Student: How can an antibody grip a site that mixes acidic and basic side chains with exposed backbone and a few greasy groups? That is the problem posed by these helices and loops of ribosome-binding factor A from Clostridia.

The target sequence is MAVIESEFKKALSEVISEMKDPRISGMTSVTRIEISRDLSCAKAYISVYDDEKKKKSTFETLAHAEHFIKNEIGSKISIRRLPEIRFIPDYSIEYGSRINELLKKV

The starting antibody Fv is VH: EVQLVESGGGLVQPGGSLRLSCAASGFTLSDYKMHWVRQAPGKGLEWVGWIASPYYATNYADSVKGRFTISADTSKNTAYLQMNSLRAEDTAVYYCARGLSSRSRRSSSSNAMDYWGQGTLVTVSS VL: DIQMTQSPSSLSASVGDRVTITCRASQDIRRFLAWYQQKPGKAPKLLIYSASSLQSGVPSRFSGSGSGTDFTLTISSLQPEDFATYYCQQTKNPPFTFGQGTKVEIK

Co-folded model of the target and the binder:
């Protein structure tokens, strides 16, 4: 599973980097992939470094493009079953930066 | 009937620009990847780039990256290749081609090209 | 980038001969390989996709095999209309590079 999740993460990152849709932030990163044991579902944790309006449009567009993204990943990796993809916000990087800013004010 | 017709080729000076068109009929362009492939006189095939229209997904060969832009107008069912900063080595017949299966879950065939246009000649010469 | 190397660069054969063309990828491309035929002054024509799947309308004398890095196009009984240049292409990752081509001449 770890090898498949790593390959999936790399493929998804490549597909997103190829998408030049203006609704998708240029500062979009795949941080983690969790794939179910039966390969039916993949949770893709996505970090977006942009304003809230652009973050919202990024996730909406990725969700709408799920079928396209899944098909592109299928050409890049060998997997028994190509999972449905859920795009989940990952706030861990942004949260760490905010904590550092708050600590500096003390 | 699936058809692809390239147009817009011609003679252009180095440093110039040219826009090629690829008019598609018999299928909906946005359902497929559209590729550009070129062939210099007496030479082999060179992939130039592709576009998948609904999300403006594009990719380019390094030899043209930054100089060439692929776009599409889905209302006209037409793909375009904008070529800027042209060089003598860009002289070639330019083909557009349809990818086999961009909408299929069967990934193993997705980037092979089943229909090609007749090509349009671009000559870059002073 | 994935480099594709074809062998031989050219060959001459008689009608009825079995012809074999090979294609080698610089890295593992699994089965993401296509073969094309191109006659002078014409656009390429897809023969084989996914290493071994025959495109609709292509004569059964054409076959493809291989996976990973080594692939083969075979023409089981060469016909006069098979005079052409043949190209392989990796279809796994952009740039979708072609082999340099193999010119097949009928003796």
């Amino acid at each position: 599973m770890a090898v498949i999740e790593s390959e999936f993460k790399k493929a998804l990152s490549e597909v997103i980097s190829e998408m030049k849709d203006p609704r998708i932030s240029g500062m979009t990163s795949v941080t983690r992939i969790e794939i179910s044991r039966d390969l039916s579902c993949a949770k893709a944790y996505i970090s977006v470094y942009d304003d809230e309006k652009k973050k919202k449009s990024t996730f909406e567009t990725l969700a709408h493009a799920e079928h396209f993204i899944k098909n592109e990943i299928g050409s890049k990796i060998s997997i028994r079953r190509l999972p449905e993809i859920r795009f989940i916000p990952d706030y861990s990087i942004e949260y760490g930066s905010r904590i550092n800013e708050l600590l500096k004010k003390v | 009937e699936v058809q692809l017709v390239e147009s817009g080729g011609g003679l252009v000076q180095p440093g110039g620009s040219l826009r090629l068109s690829c008019a598609a009929s018999g299928f909906t362009l946005s359902d497929y990847k559209m590729h550009w492939v070129r062939q210099a006189p007496g030479k082999g095939l060179e992939w130039v780039g592709w576009i998948a229209s609904p999300y403006y997904a594009t990719n380019y060969a390094d030899s043209v990256k930054g100089r060439f832009t692929i776009s599409a107008d889905t209302s006209k069912n037409t793909a375009y290749l904008q070529m800027n900063s042209l060089r003598a080595e860009d002289t070639a017949v330019y083909y557009c081609a349809r990818g086999l299966s961009s909408r299929s879950r069967r990934s193993s065939s997705s980037n092979a090209m089943d229909y090609w246009g007749q090509g349009t000649l671009v000559t870059v010469s002073s | 980038d994935i480099q594709m190397t074809q062998s031989p660069s050219s060959l001459s054969a008689s009608v009825g001969d079995r012809v074999t063309i090979t294609c080698r990828a610089s890295q593992d491309i699994r089965r993401f390989l296509a073969w094309y035929q191109q006659k002078p002054g014409k656009a390429p024509k897809l023969l084989i996709y996914s290493a071994s799947s025959l495109q609709s309308g292509v004569p059964s004398r054409f076959s493809g095999s291989g996976s990973g890095t080594d692939f083969t196009l075979t023409i089981s009984s060469l016909q006069p209309e098979d005079f052409a240049t043949y190209y392989c292409q990796q279809t796994k990752n952009p740039p979708f590079t072609f082999g340099q081509g193999t010119k097949v001449e009928i003796k």

Tutor: It has to match charges and hydrogen bonds while covering the nonpolar surface. All structures and binding effects here come from computer models, not measurements. Numbering runs sequentially along each chain.

Student: What does heavy-chain Tyr56→Trp do?

Tutor: Predicted affinity decreases. In CDR-H2, the tyrosine lies against target Lys20, Asp21 and Pro22, with a backbone hydrogen bond to Lys20. The larger indole may fit that loop badly, but the mutant cannot be placed reliably.

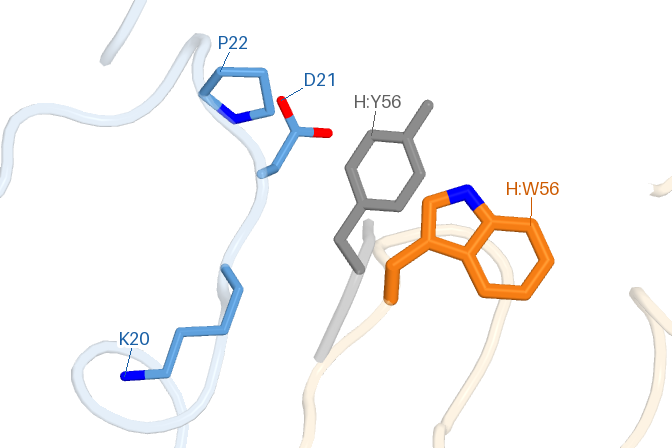
Heavy-chain Tyr56→Trp is shown by target Lys20, Asp21 and Pro22, with the old side chain gray, the new one orange and target residues blue. Here and below, any dashes link polar atoms that lie close in one sampled model; some don't hold up in repeat predictions, and the text doesn't count them.

Student: And heavy-chain Tyr55→Met/Tyr56→His/light-chain Phe32→Gln?

Tutor: That is a large predicted loss. Heavy-chain Tyr55 rests on target Met19, Thr61, Ala65 and Phe68 and hydrogen-bonds to Asp21 and His64, while light-chain Phe32 covers target Ser75. Replacing three large rings plausibly costs packing, though no trustworthy pose emerges to apportion blame.

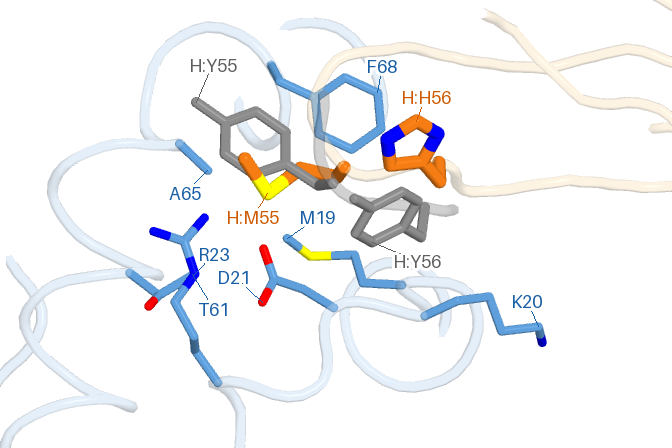
Heavy-chain Tyr55→Met/Tyr56→His is shown with target Met19, Lys20, Asp21, Ala65 and Phe68.

Student: What about heavy-chain Asn59→Leu?

Tutor: It is expected to hurt. This CDR-H2 asparagine hydrogen-bonds to target Glu18, which leucine's side chain cannot do. That is a possible cause, although the new binding geometry is uncertain.

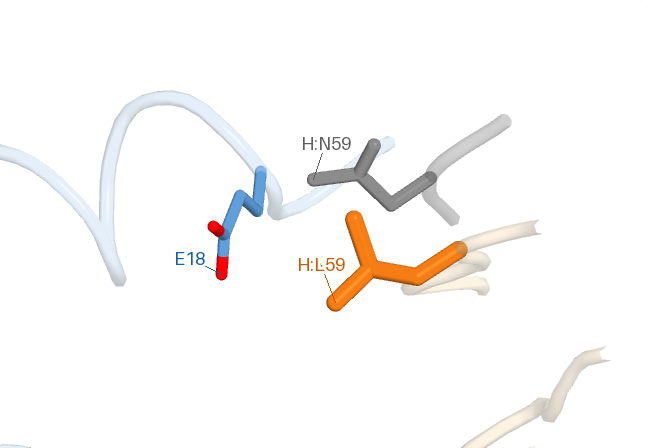
Heavy-chain Asn59→Leu is shown beside target Glu18.

Student: How does light-chain Phe32→Leu fare?

Tutor: The mutant is a poorer predicted binder. The flat CDR-L1 ring may cover target Ser75 better than a branched side chain can, but there is no dependable pose to check.

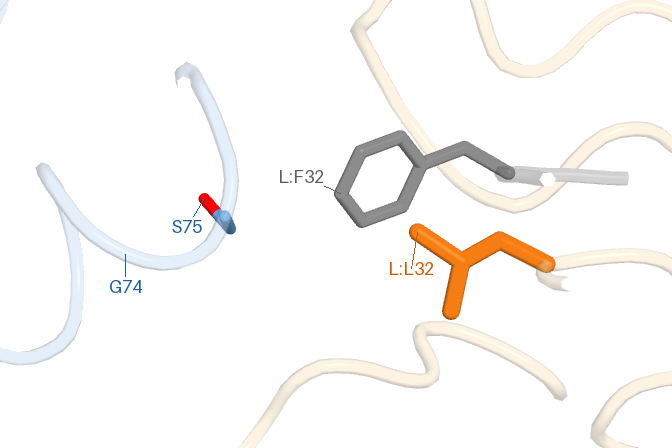
Light-chain Phe32→Leu is shown near target Gly74 and Ser75.

Student: Take heavy-chain Ala57→Ser/Thr58→Pro/light-chain Arg30→Phe.

Tutor: Predicted affinity falls, and the pose is unresolved. In the parent sequence, heavy-chain Ala57 touches target Met19 and Phe68, and Thr58 shares a backbone hydrogen bond with target Glu18. Light-chain Arg30 bonds to the backbone of target Lys76 and Ile77. Proline constrains the backbone and phenylalanine lacks arginine's donors, so either could be responsible.

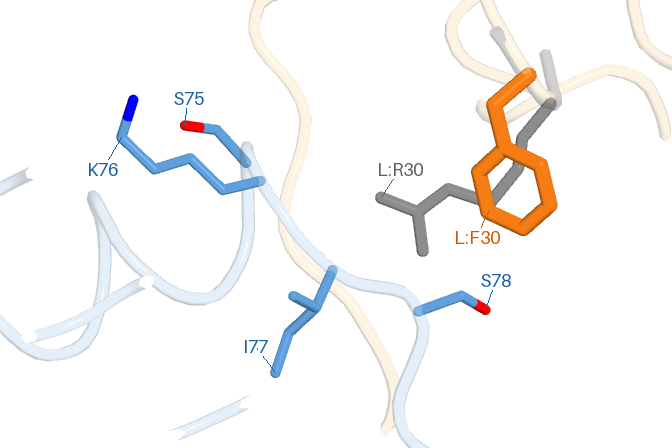
Light-chain Arg30→Phe is shown with target Ser75, Lys76, Ile77 and Ser78.

Student: What happens with heavy-chain Ser102→Ile?

Tutor: It brings a predicted gain and becomes the parent sequence. This CDR-H3 position trades a backbone hydrogen bond to target Asn71 for packing against Phe68. Heavy-chain Tyr55 loses backbone-mediated bonds to target Asp21 and His64, but heavy-chain Arg105 no longer crowds the positive target Lys70. Nonpolar contact and reduced repulsion probably outweigh the lost bonds.

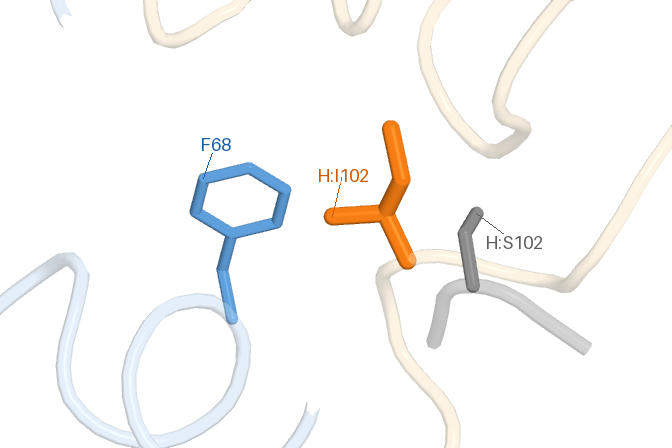
Heavy-chain Ser102→Ile is shown by target Phe68, with the old binder overlaid on the new pose.

Student: And heavy-chain Leu100→Gly/Ser107→Gly/Ser109→Tyr?

Tutor: Predicted affinity is essentially unchanged, so the parent sequence stays. Within CDR-H3, position 100 has no stable contact either way, and 107 only grazes target Asn71. Tyr109 gives up the serine's faint contacts with target Asn71, Gly74 and Ser75 without finding a partner.

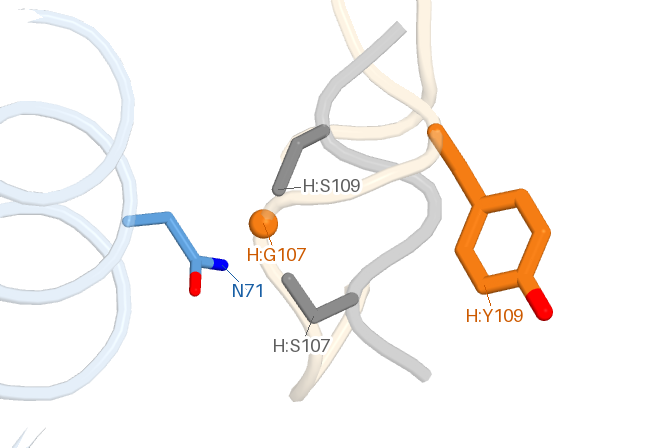
Heavy-chain Ser107→Gly/Ser109→Tyr is shown near target Asn71, with the old binder overlaid on the new pose.

Student: What of heavy-chain Tyr55→Phe/Tyr56→Val/light-chain Phe32→Arg?

Tutor: The combination is expected to hurt. Heavy-chain Phe55 keeps target Ala65 and Phe68, adding Met19 and backbone bonds to Lys20 and Asp21. However, heavy-chain Val56 no longer reaches target Pro22, and light-chain Arg32 merely brushes target Gly74 and Ser75. Thinner packing at those two positions may explain it.

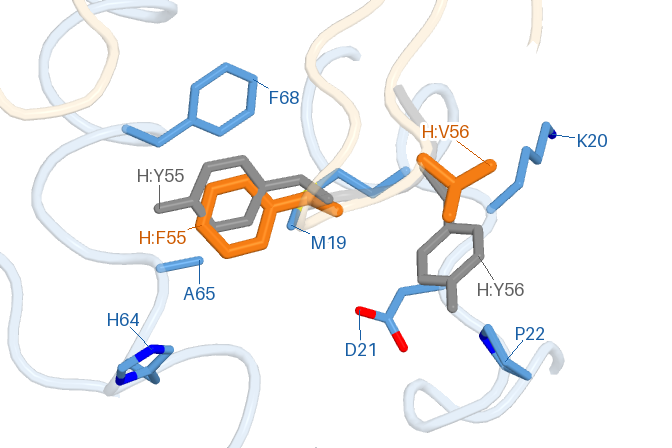
Heavy-chain Tyr55→Phe/Tyr56→Val is shown with target Met19, Lys20, Asp21, Pro22, Ala65 and Phe68.

Student: How about heavy-chain Ala57→Ile?

Tutor: It gives a predicted loss. Isoleucine retains alanine's contacts with target Met19 and Phe68 and also presses on Glu18, whose hydrogen bond to heavy-chain Asn59 disappears. Nonpolar bulk beside that carboxylate seems unwelcome.

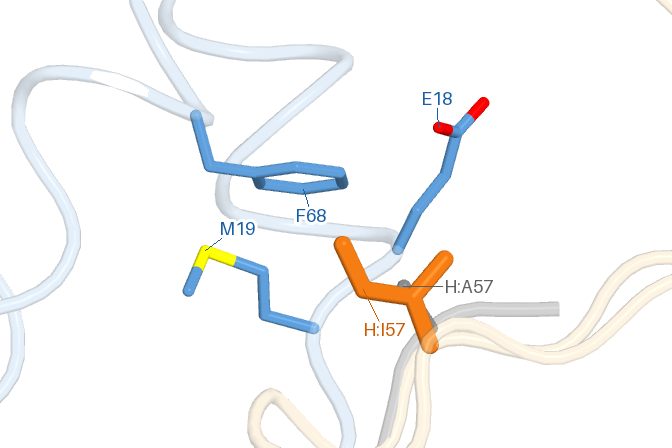
Heavy-chain Ala57→Ile is shown among target Glu18, Met19 and Phe68.

Student: Consider heavy-chain Pro54→Glu/Ser109→Tyr/light-chain Asn93→Ser.

Tutor: This is a better predicted binder, and all three replacements carry forward. Where proline made no lasting contact, heavy-chain Glu54 forms a salt bridge and a backbone hydrogen bond with target Arg23. Heavy-chain Tyr109 now lies on target Gly74 and Leu82, and Ser93 in CDR-L3 settles against target Ser75, which asparagine only skimmed.

Elsewhere, heavy-chain Trp50 meets target Glu72 and Tyr55 regains bonds to target His64, while heavy-chain Asn59 and light-chain Arg30 lose bonds to target Glu18 and Ile77, respectively. The new charge pair is an appealing explanation, but it is not tested alone.

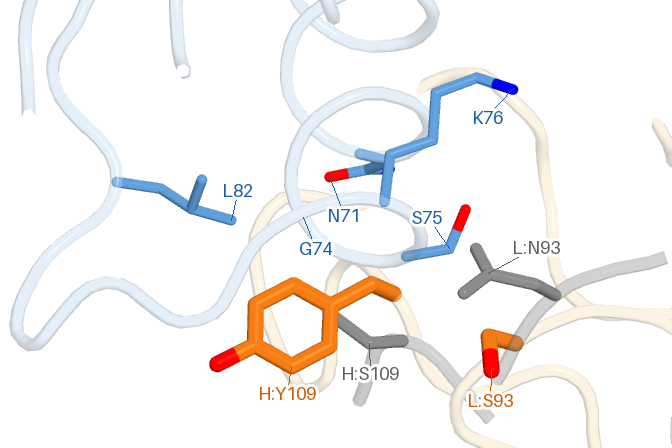
Heavy-chain Ser109→Tyr/light-chain Asn93→Ser is shown with target Asn71, Gly74, Ser75, Lys76 and Leu82.

Student: What does light-chain Lys92→Arg do?

Tutor: Predicted affinity decreases. The CDR-L3 lysine lightly touches target Ser75 and Ser78, and arginine adds equally faint contacts with Gly74 and Ile77. These contacts do not explain the drop.

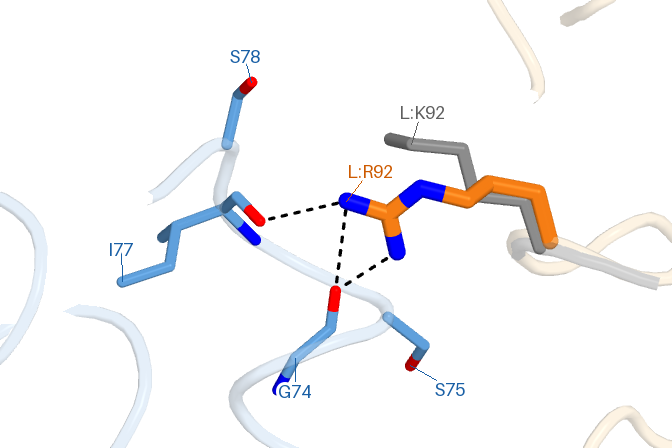
Light-chain Lys92→Arg is shown with target Gly74, Ser75, Ile77 and Ser78.

Student: And heavy-chain Ala57→Ser/Leu100→Gly/Arg106→Ser?

Tutor: Together they are expected to help, giving a new parent sequence. Ser57 keeps target Phe68 but releases Met19, Gly100 stays out of contact, and Ser106 just reaches target Asn71, where arginine had no steady partner. The contacts offer little explanation. Smaller CDR-H3 side chains might let that loop settle differently.

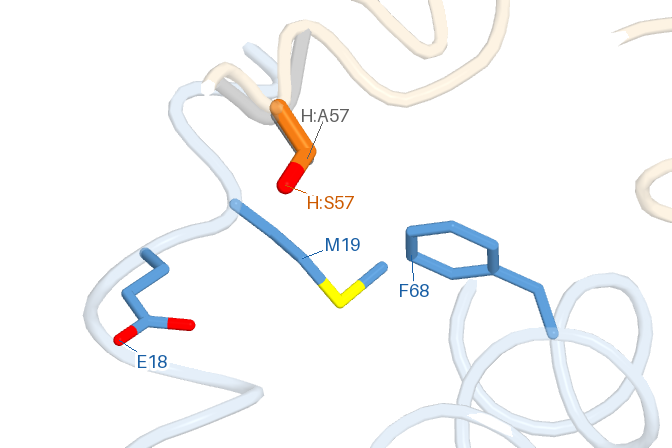
Heavy-chain Ala57→Ser is shown with target Glu18, Met19 and Phe68.

Student: What about light-chain Lys92→Arg in this parent sequence?

Tutor: There is no clear predicted gain or loss, and it is not kept. Arginine now hydrogen-bonds to the backbone of target Gly74 and Ile77, whereas lysine only skirts Gly74 and Ser75. Such bonds may simply replace bonds to water.

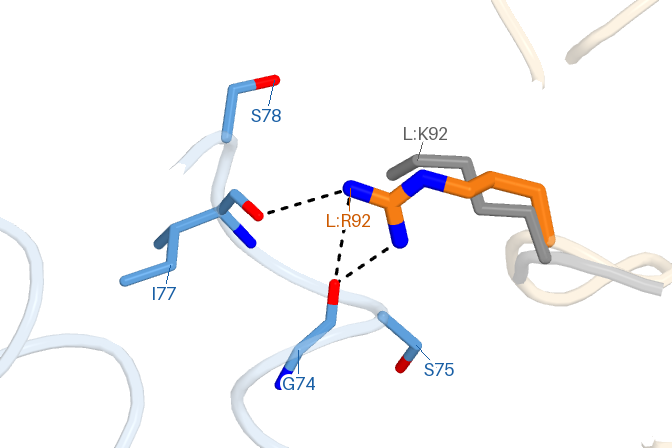
Light-chain Lys92→Arg is shown near target Gly74, Ser75, Ile77 and Ser78.

Student: Suppose we take light-chain Arg30→Asn/Arg31→Asn/Lys92→Arg.

Tutor: Predicted affinity holds about level, so the parent sequence stands. Arg92 makes the same backbone bonds. Position 30 loses a marginal contact with target Ile79, and 31 has no stable contact before or after, suggesting that CDR-L1 contributes little here.

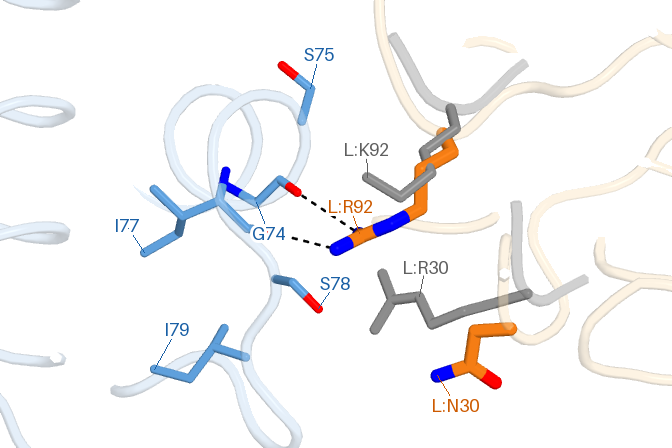
Light-chain Arg30→Asn/Lys92→Arg is shown with target Gly74, Ser75, Ile77, Ser78 and Ile79.

Student: How does heavy-chain Lys33→Tyr/Glu54→Asn/Tyr56→Glu fare?

Tutor: It is a far poorer predicted binder. Lys33 in CDR-H1 loses its salt bridge to target Glu72, position 54 loses target Arg23, and 56 leaves the Lys20 loop. The antibody docks differently, with Tyr33 on target Met27 and Tyr49, Asn54 grazing target Ile93, and Glu56 pairing with target Lys9. Removing several anchors at once probably unseats it.

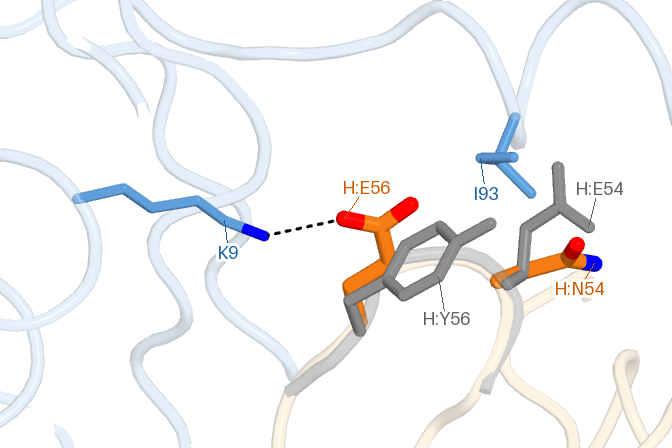
Heavy-chain Glu54→Asn/Tyr56→Glu is shown with target Lys9 and Ile93, with the old binder overlaid on the new pose.

Student: And light-chain Phe32→Lys?

Tutor: It is expected neither to help nor to hurt, and is left out. In this parent sequence, neither side chain holds a contact with the target. That may be why the ring is dispensable here, although replacing it in the starting design lowers predicted affinity.

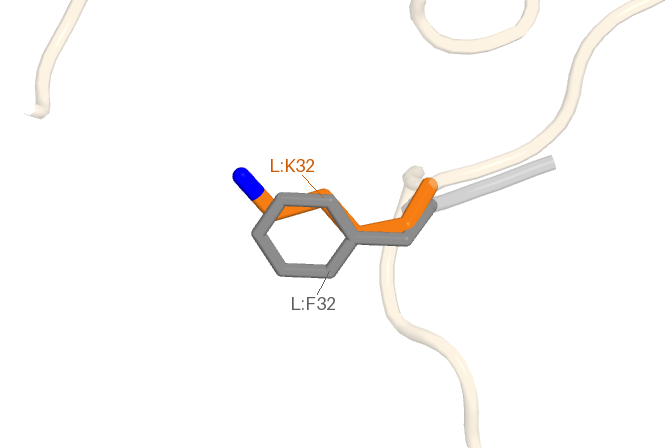
Light-chain Phe32→Lys is shown with no target residue close enough to draw.

Student: Which design is best overall?

Tutor: The one carrying heavy-chain Pro54→Glu/Ala57→Ser/Leu100→Gly/Ser102→Ile/Arg106→Ser/Ser109→Tyr/light-chain Asn93→Ser. It is a much better predicted binder than the start, with a confidently modelled interface.

Its sequence is VH: EVQLVESGGGLVQPGGSLRLSCAASGFTLSDYKMHWVRQAPGKGLEWVGWIASEYYSTNYADSVKGRFTISADTSKNTAYLQMNSLRAEDTAVYYCARGGSIRSRSSSYSNAMDYWGQGTLVTVSS VL: DIQMTQSPSSLSASVGDRVTITCRASQDIRRFLAWYQQKPGKAPKLLIYSASSLQSGVPSRFSGSGSGTDFTLTISSLQPEDFATYYCQQTKSPPFTFGQGTKVEIK

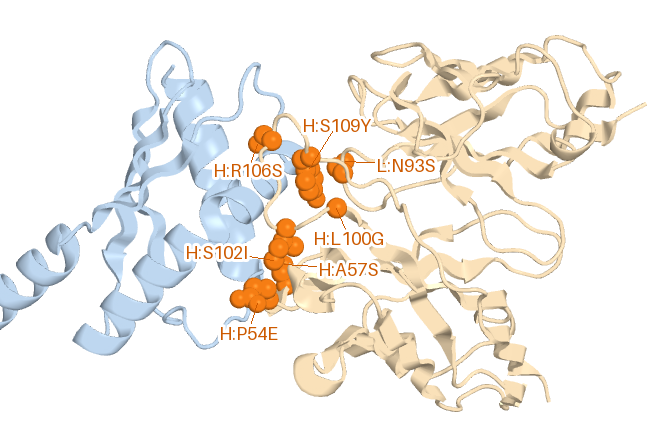
The final complex is shown with the target pale blue, the binder pale orange and the side chains that differ from the start as orange spheres.

Student: So what does this target want from a binder?

Tutor: The predictions favor surrounding target Phe68 with heavy-chain Trp50, Ala52, Tyr55 and Ile102, plus a small residue at 57. They favor tyrosines at heavy-chain 55, to pack and hydrogen-bond with target His64, and at 56, to cover target Lys20 through Pro22. Charges are best matched, with heavy-chain Lys33 facing target Glu72 and heavy-chain Glu54 facing target Arg23. At the edge, heavy-chain Ser104 and Tyr109 meet target Asn71, heavy-chain Arg105 rests on target His67, and light-chain Ser93 sits against target Ser75.

They disfavor tryptophan at heavy-chain 56, bulky nonpolar groups at 57 or 59 beside target Glu18, and removing the charge pairs and Tyr56 together. Extra hydrogen bonds from light-chain 92 bring no predicted benefit.